Target, a DUF6299 family protein from an unclassified Streptomyces: MPLRPVLGALGAATAAVLALSTPATAAPGDNLTIDQTARLSADGTVTVYGTYRCFDASGPAFVGAAISQDPSATRYGIGGTRAVCDGAYHRWHDSGTVTSNRLTPGPARVEAALVELRPHNGLPLPHIHASHERNVVLVED

Starting binder, a nanobody: QVQLQESGGGLVQAGGSLRLSCAASGSVLSDTYTTWYRQAPGKQREWVATMIEPYILLYASSVEGRFTLSRDNAKNTVYLQMNSLKPEDTAVYYCNLLRGGDMYWGQGTQVTVSS

Predicted complex (target, then binder):
């Protein structure tokens, strides 16, 4: 009596099960993080770092950031950096000089946004992909 | 209802400076996005710079390092400081305010940079 090889049938069944067991491939949304450490140089230049991910931008995209420090609630803009929305994770950083000399090494608060200038009837309009804020440590160079 | 008025345009020699103002009436600027666009004759309106509340500032590469956004909350006004002006900066400059999904435009202010 011919014996059926069971190996090929098991292989096909396990391949189908593996396809069903990939829920981690669900497309993650846009993402933006802020590193816990930011840098302060002697001339008052602040640099903030992080990571981002975005998808399918129809216009130019940027990561922009602002910093503040107690006891003052004054927020200082740090500028913005071009972003690439290709679905991969990228690192970002923004640098800007705070003219007031009001920032000192120590605890600070950073706010950041991932923004696309999305065309709408030929006019680029701001669209926020992600925003994040975090307590950071501002360290002297 | 928010109304916007641009001002500060004019004729300037290349290398010169102008400061444009976008004054908002009828509301405060908090929780808003203020954007400057410009349109040269025969061209499409292009993005120049955006202020995202509270103080995130973004610039087009053609103006970065030369143009600076700022805000005066007491006057409910956003400024565009334009330095090192070039003939390519000649355009009508428009202020746009986006708040809560509502969009508001000014009438524009002409900037002319002579060579």
């Amino acid at each position: 009596m011919p014996l059926r090889p069971v190996l090929g049938a098991l292989g096909a069944a396990t391949a189908a099960v593996l396809a069903l067991s990939t829920p981690a491939t669900a497309a993650p949304g846009d993402n933006l993080t802020i590193d816990q450490t930011a840098r302060l140089s002697a001339d008052g230049t602040v640099t903030v770092y992080g990571t981002y991910r975005c998808f399918d931008a129809s216009g130019p995209a940027f990561v922009g950031a602002a910093i503040s420090q107690d006891p003052s609630a004054t927020r200082y803009g740090i500028g913005g950096t071009r972003a690439v929305c290709d679905g991969a994770y990228h690192r970002w950083h923004d640098s800007g000089t705070v003219t007031s000399n009001r920032l000192t090494p120590g605890p600070a608060r950073v706010e950041a946004a991932l923004v696309e200038l999305r065309p709408h009837n030929g006019l680029p309009l701001p669209h926020i992909h992600a925003s994040h804020e975090r307590n950071v440590v501002l360290v002297e160079d | 209802q928010v109304q916007l008025q641009e001002s500060g345009g004019g004729l300037v020699q290349a290398g010169g400076s102008l400061r444009l103002s976008c004054a908002a009436s009828g509301s405060v600027l908090s929780d808003t996005y203020t954007t400057w666009y410009r349109q040269a004759p025969g061209k499409q309106r292009e993005w120049v710079a955006t202020m995202i509340e509270p103080y995130i500032l973004l610039y087009a590469s053609s103006v970065e390092g030369r143009f600076t956004l700022s805000r005066d909350n007491a006057k409910n006004t956003v400024y565009l400081q334009m330095n090192s002006l070039k003939p390519e900066d000649t355009a009508v400059y428009y202020c746009n305010l986006l708040r809560g999904g509502d969009m508001y435009w000014g009438q524009g202010t002409q900037v002319t940079v002579s060579s």

The site is a largely nonpolar stretch of the target's strands, including Phe62, Gly64, Ala65, Val115 and Leu123 to Pro126, with Arg75 in a loop and Glu111 nearby. The nanobody meets it with its three CDR loops and several framework residues. Numbering is sequential along each chain, without an antibody scheme.

Every structure and binding verdict here comes from computation, not experiment. Each variant is compared with the parent, the best design so far. Mutated residues are always the binder's, and the partners they touch are the target's.

What is the impact of Thr35 to Leu and Pro54 to Val? Thr35, in CDR1, grazes Pro126, while Pro54, in CDR2, rests on Arg75.

Result: Predicted binding strength decreases. Leu35 packs on Pro126, as does binder Leu98, but Val54 finds no steady partner. The pose shifts and binder Ile56 leaves target Ala112, losses that may outweigh the added packing.

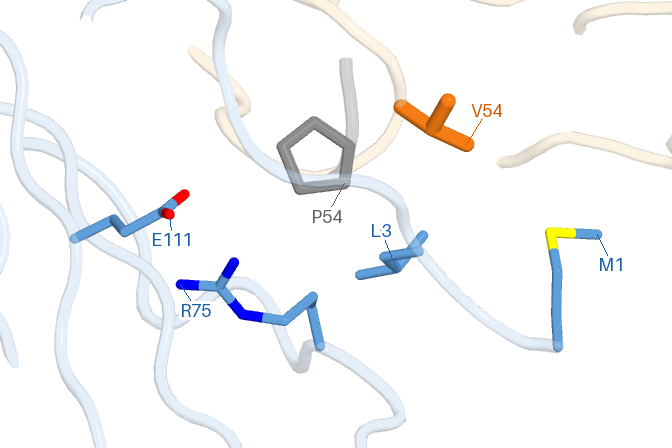
Pro54 to Val, with the old side chain gray, the new one orange, and target residues, including Arg75 and Glu111, blue. Only one of the repeated predictions is pictured each time, with dashes for its possible hydrogen bonds; some don't hold up in repeat predictions, and the text doesn't count them.

Do Thr35 to Trp and Pro54 to Arg, at the same spots beside Pro126 and Arg75, leave binding intact?

Result: No, they severely impair predicted binding. No reliable pose emerges. Tryptophan may be too bulky for position 35, though neither mutation is tested alone.

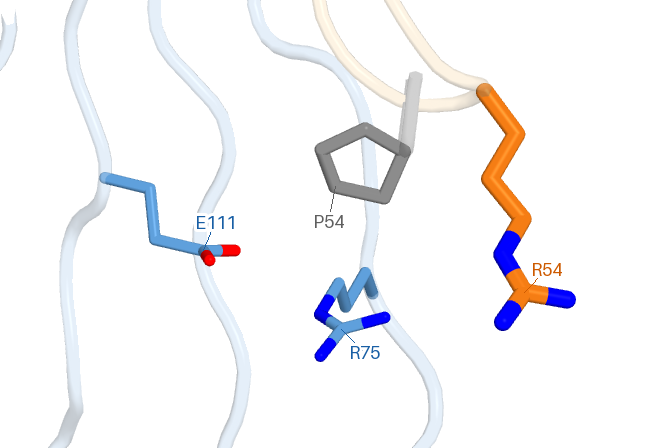
Pro54 to Arg, overlaid on the parent's pose, with target Arg75 and Glu111.

Do Glu53 to Asp, Pro54 to Arg and Tyr55 to Ala make a weaker binder? In CDR2, Glu53 has no steady partner, while Pro54 and Tyr55 lean on Arg75.

Result: No, a much stronger one is predicted, and it becomes the parent. Arg54 forms a salt bridge with Glu111, Ala55 still packs on Arg75, and Asp53 has no lasting contact. The charge pair and a less crowded loop could both help.

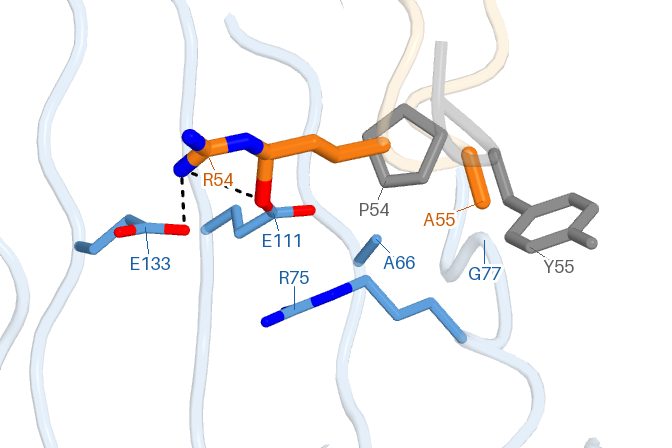
Tyr55 to Ala and Pro54 to Arg, with target Ala66, Arg75, Gly77 and Glu111.

Compared with the parent, do Tyr33 to Gln, Ile52 to Val and Ile56 to Lys improve binding? Tyr33, in CDR1, covers Pro126 and Ile128. In CDR2, Ile52 touches Val115, and Ile56 lies on Gly64, Ala65, Glu111 and Ala112.

Result: No, predicted binding declines sharply, with no dependable pose. Putting polar or charged groups against mostly nonpolar surface is a plausible cause.

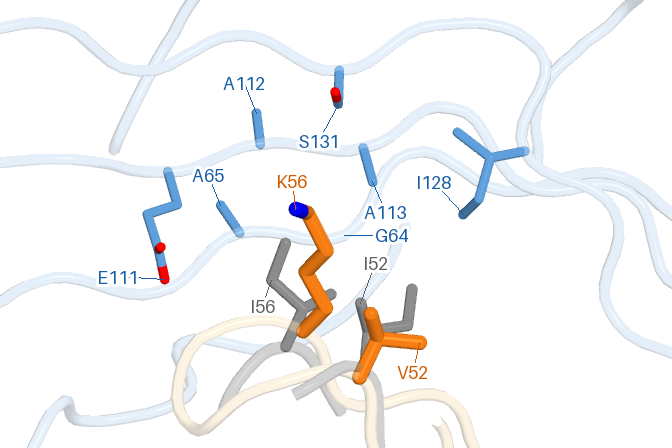
Ile56 to Lys and Ile52 to Val, overlaid on the parent's pose, with target Gly64, Ala65, Ala112 and Ile128.

How is binding affected by Arg54 to Glu, which reverses the charge of the residue paired with Glu111?

Result: Positively, in the prediction, and this variant becomes the parent. Glu54 forms a salt bridge with Arg75 instead. Either charge can find a partner here, but the acid may fit better because it complements the arginine that this loop lies against.

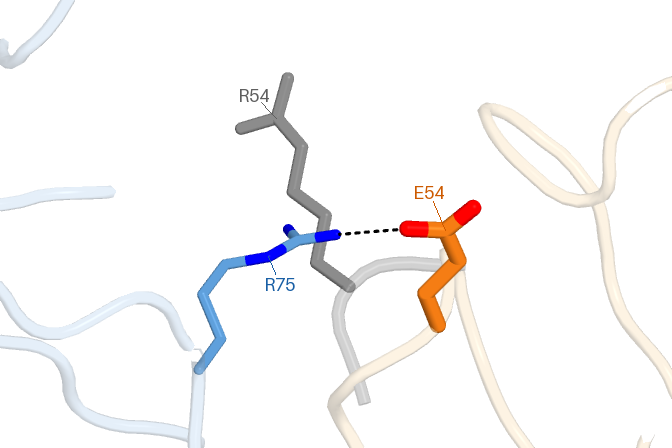
Arg54 to Glu, with the old binder overlaid on the new pose, beside target Arg75.

What is the impact of Thr35 to Met, Ile52 to Trp and Glu54 to Asp? Thr35 brushes Pro126, Ile52 now touches Val115 and Ile128, and Glu54 pairs with Arg75.

Result: Predicted binding strength falls steeply. Met35 packs on Pro126, Trp52 trades Val115 for Ala113, Asp54 keeps the salt bridge, and binder Met103 gains target Leu123. These contacts do not explain the drop, though the larger side chains may fit awkwardly.

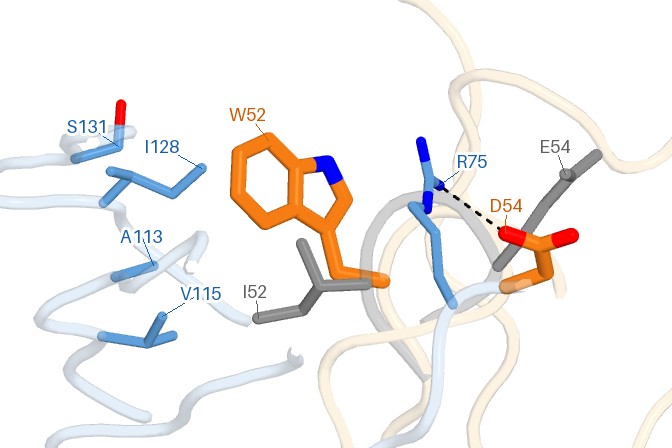
Ile52 to Trp and Glu54 to Asp, with target Arg75, Ala113, Val115 and Ile128.

Do Asp53 to Trp, Ile56 to Val and Leu58 to Phe leave binding intact? Asp53 now has a backbone hydrogen bond with Arg75, Ile56 spans Gly64, Ala65, Glu111 and Ala112, and Leu58, also in CDR2, touches Phe62 and Val115.

Result: No, modelled binding suffers badly. Trp53 moves to Ala112, Ala113 and Ser131, Val56 keeps only Gly64 and Ala65, and Phe58 lies on Phe62, Val63 and Gly64. The pose shifts and binder Tyr37 stops packing on target Pro124, suggesting that the reshaped loop unseats the framework.

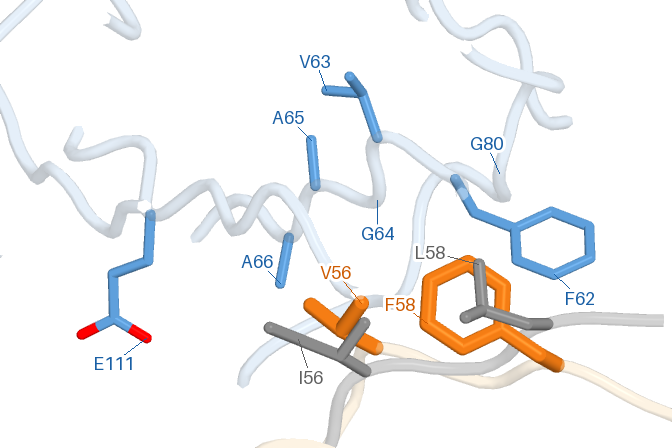
Ile56 to Val and Leu58 to Phe, with target Phe62, Val63, Gly64 and Ala65.

Do Ile52 to Phe and Glu54 to Pro make a weaker binder? Ile52 sits on Val115 and Ile128, and Glu54 bridges to Arg75.

Result: Yes, far weaker by prediction. Phe52 swaps Val115 for Ala113, and Pro54 holds no steady contact. Binder Asp53 loses its hydrogen bond and binder Leu57 leaves target Gly77, so the loop's grip probably loosens beyond the missing salt bridge.

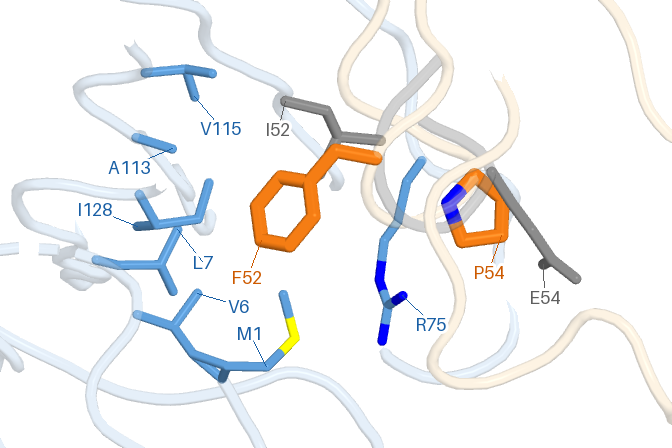
Ile52 to Phe and Glu54 to Pro, with target Arg75, Ala113, Val115 and Ile128.

Against the parent, do Tyr33 to Trp, Asp53 to Val and Tyr59 to Phe improve binding? Tyr33 covers Pro126 and Ile128, Asp53 hydrogen-bonds with Arg75, and Tyr59, in CDR2, skims Phe62.

Result: No, computed binding declines greatly. Trp33 adds Val115 to its partners, but Val53 only grazes Arg75 and Phe59 has no steady contact. The extra packing may not repay the lost polar contact.

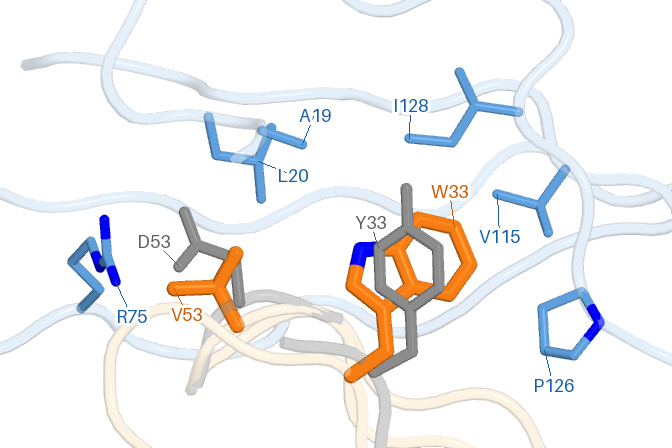
Tyr33 to Trp and Asp53 to Val, with target Arg75, Val115, Pro126 and Ile128.

How is binding affected by Ala55 to Val, at a position resting on Arg75?

Result: Negatively, according to the prediction. Val55 reaches Ala66 as well as Arg75, but the binder loses the Glu54 salt bridge, Ile56's contact with Ala112 and Leu57's with Gly77. The branched side chain probably nudges its neighbors out of place.

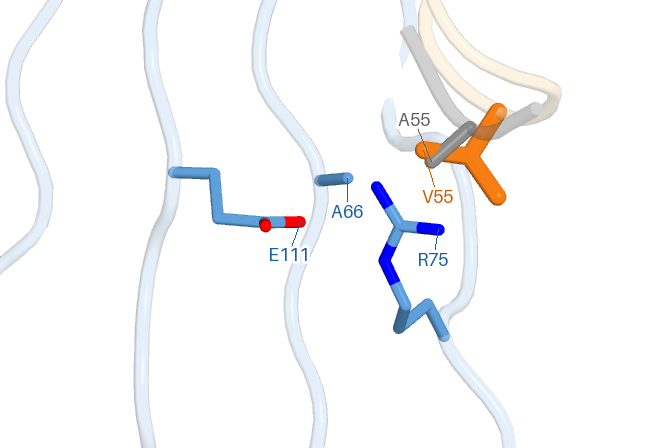
Ala55 to Val, with target Ala66, Arg75 and Glu111.

What is the impact of Ile56 to Trp and Tyr59 to His? Ile56 lies across Gly64, Ala65, Glu111 and Ala112, while Tyr59 only just reaches Phe62.

Result: Predicted binding strength drops sharply, and no convincing pose is found. Tryptophan may be too large where isoleucine already lies close to the target's backbone, although His59 could contribute.

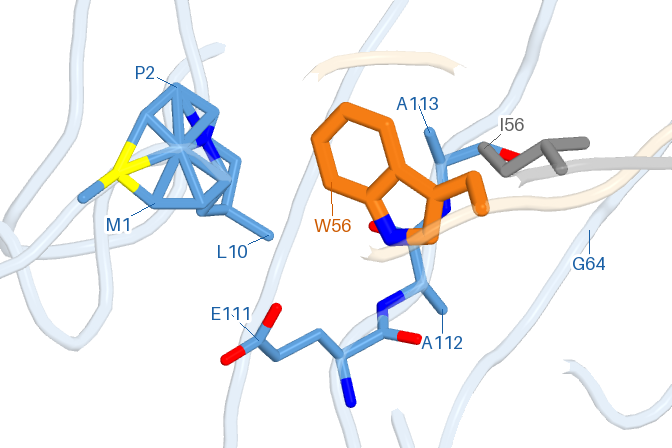
Ile56 to Trp, with target Gly64, Glu111, Ala112 and Ala113.

Do Tyr33 to Phe and Ile52 to Val leave binding intact? Tyr33 packs on Pro126 and Ile128, and Ile52 on Val115 and Ile128.

Result: Yes, and they improve predicted binding, giving a new parent. Phe33 keeps both partners without the hydroxyl, while Val52 touches its two only lightly. The contacts do not account for the gain, but trimming one or both side chains may let the surfaces settle together.

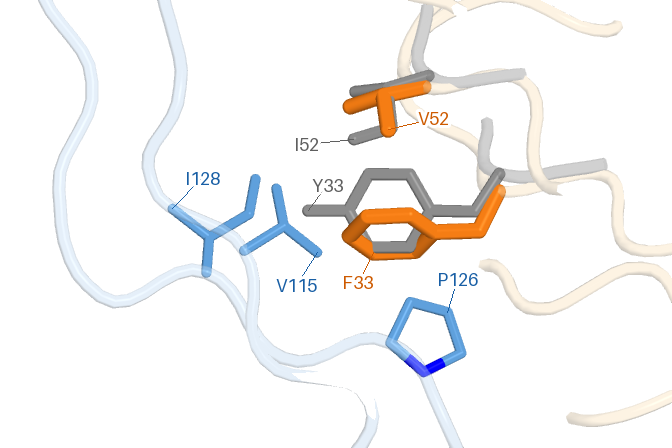
Tyr33 to Phe and Ile52 to Val, with target Val115, Pro126 and Ile128.

Do Asp53 to Glu, Ile56 to Trp and Leu58 to Trp make a weaker binder? Asp53 now has both a salt bridge and a backbone hydrogen bond with Arg75, despite lying near the like-charged Glu111. Ile56 touches Gly64, Ala65 and Ala112, and Leu58 touches Phe62 and Val115.

Result: Yes, a much weaker one is expected, with no trustworthy pose. Two tryptophans probably overcrowd the face CDR2 presents to the strands.

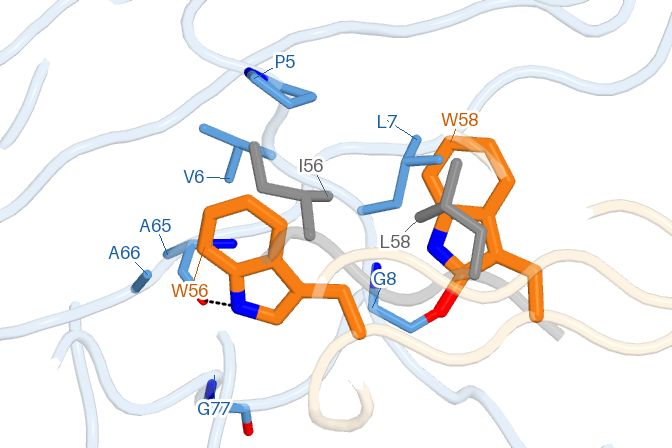
Ile56 to Trp and Leu58 to Trp, with target Ala65, Ala66, Gly77 and Ile78.

Relative to the parent, do Asp53 to Lys and Ile56 to Asp improve binding? Asp53 pairs with Arg75, and Ile56 covers Gly64, Ala65 and Ala112.

Result: No, predicted binding declines steeply, and the pose cannot be placed with confidence. Lys53 could repel Arg75, while Asp56 would bury a charge on nonpolar surface near Glu111.

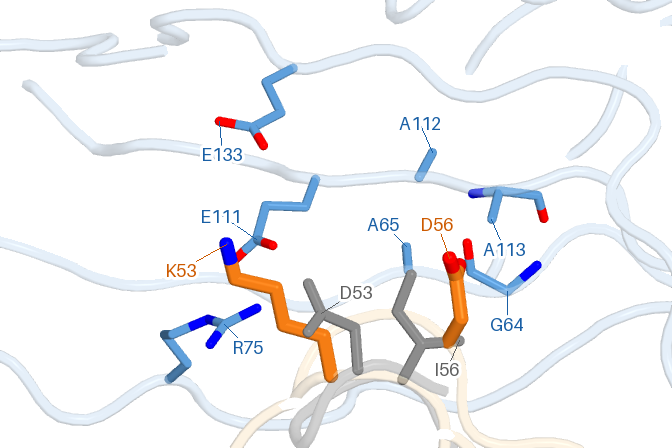
Ile56 to Asp and Asp53 to Lys, overlaid on the parent's pose, with target Gly64, Ala65, Arg75 and Glu111.

How is binding affected by Leu57 to Phe, Leu58 to Thr and Tyr59 to Lys? In CDR2, Leu57 rests on Gly77, Leu58 touches Phe62 and Val115, and Tyr59 grazes Phe62.

Result: Very negatively, in the model. Phe57 keeps Gly77, Thr58 holds only Phe62, and Lys59 has no steady partner. Binder Val52 gains packing on Ile128 and Ile56 on Glu111, but Asp53 loses both links to Arg75. Those losses and the thinner cover at position 58 may explain the fall.

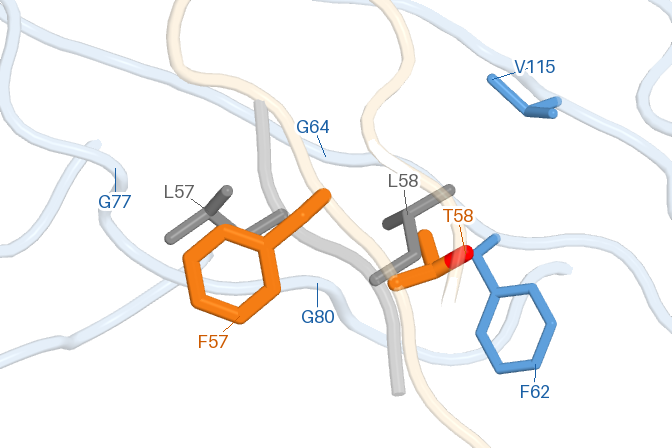
Leu57 to Phe and Leu58 to Thr, with target Phe62, Gly64, Gly77 and Val115.

The best design overall carries Phe33, Val52, Asp53, Glu54 and Ala55, and is predicted to bind far better than the start, with a confidently modelled interface: QVQLQESGGGLVQAGGSLRLSCAASGSVLSDTFTTWYRQAPGKQREWVATMVDEAILLYASSVEGRFTLSRDNAKNTVYLQMNSLKPEDTAVYYCNLLRGGDMYWGQGTQVTVSS

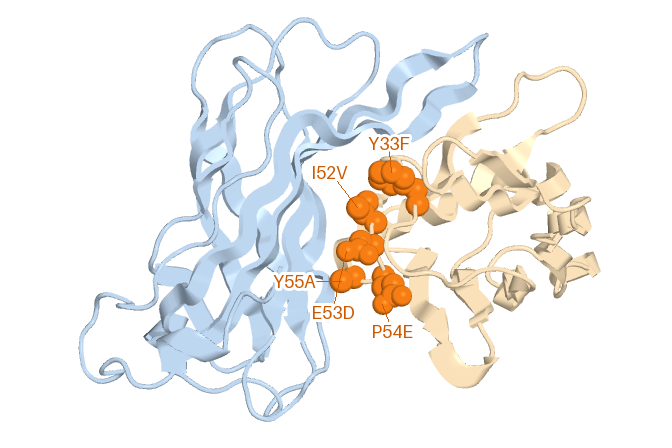
The final complex, with the target pale blue, the binder pale orange and the side chains that differ from the start as orange spheres.

What does this target want from a binder? The predictions favor broad nonpolar cover. Binder Phe33 lies on target Pro126 and Ile128, with Thr50 and Leu98 also on Pro126. The binder's unmutated Tyr37, Arg45, Trp47, Met103 and Trp105 together cover target Phe62, Leu117 and Leu123 to Leu125, and Tyr37 hydrogen-bonds to the backbone of Pro124.

In CDR2, they favor medium aliphatic side chains at 56 to 58, over target Gly64, Ala65, Ala112, Gly77, Phe62 and Val115, with small ones at 52 and 55. Acids at 53 and 54 suit target Arg75, though in the final model it is Asp53 that holds the salt bridge.

The predictions disfavor branching at 55. They also suggest avoiding extra bulk at 35, aromatics at 52, 56 or 58, charge at 56 and loss of the acid at 53, but these cautions rest on combined mutations and are less certain.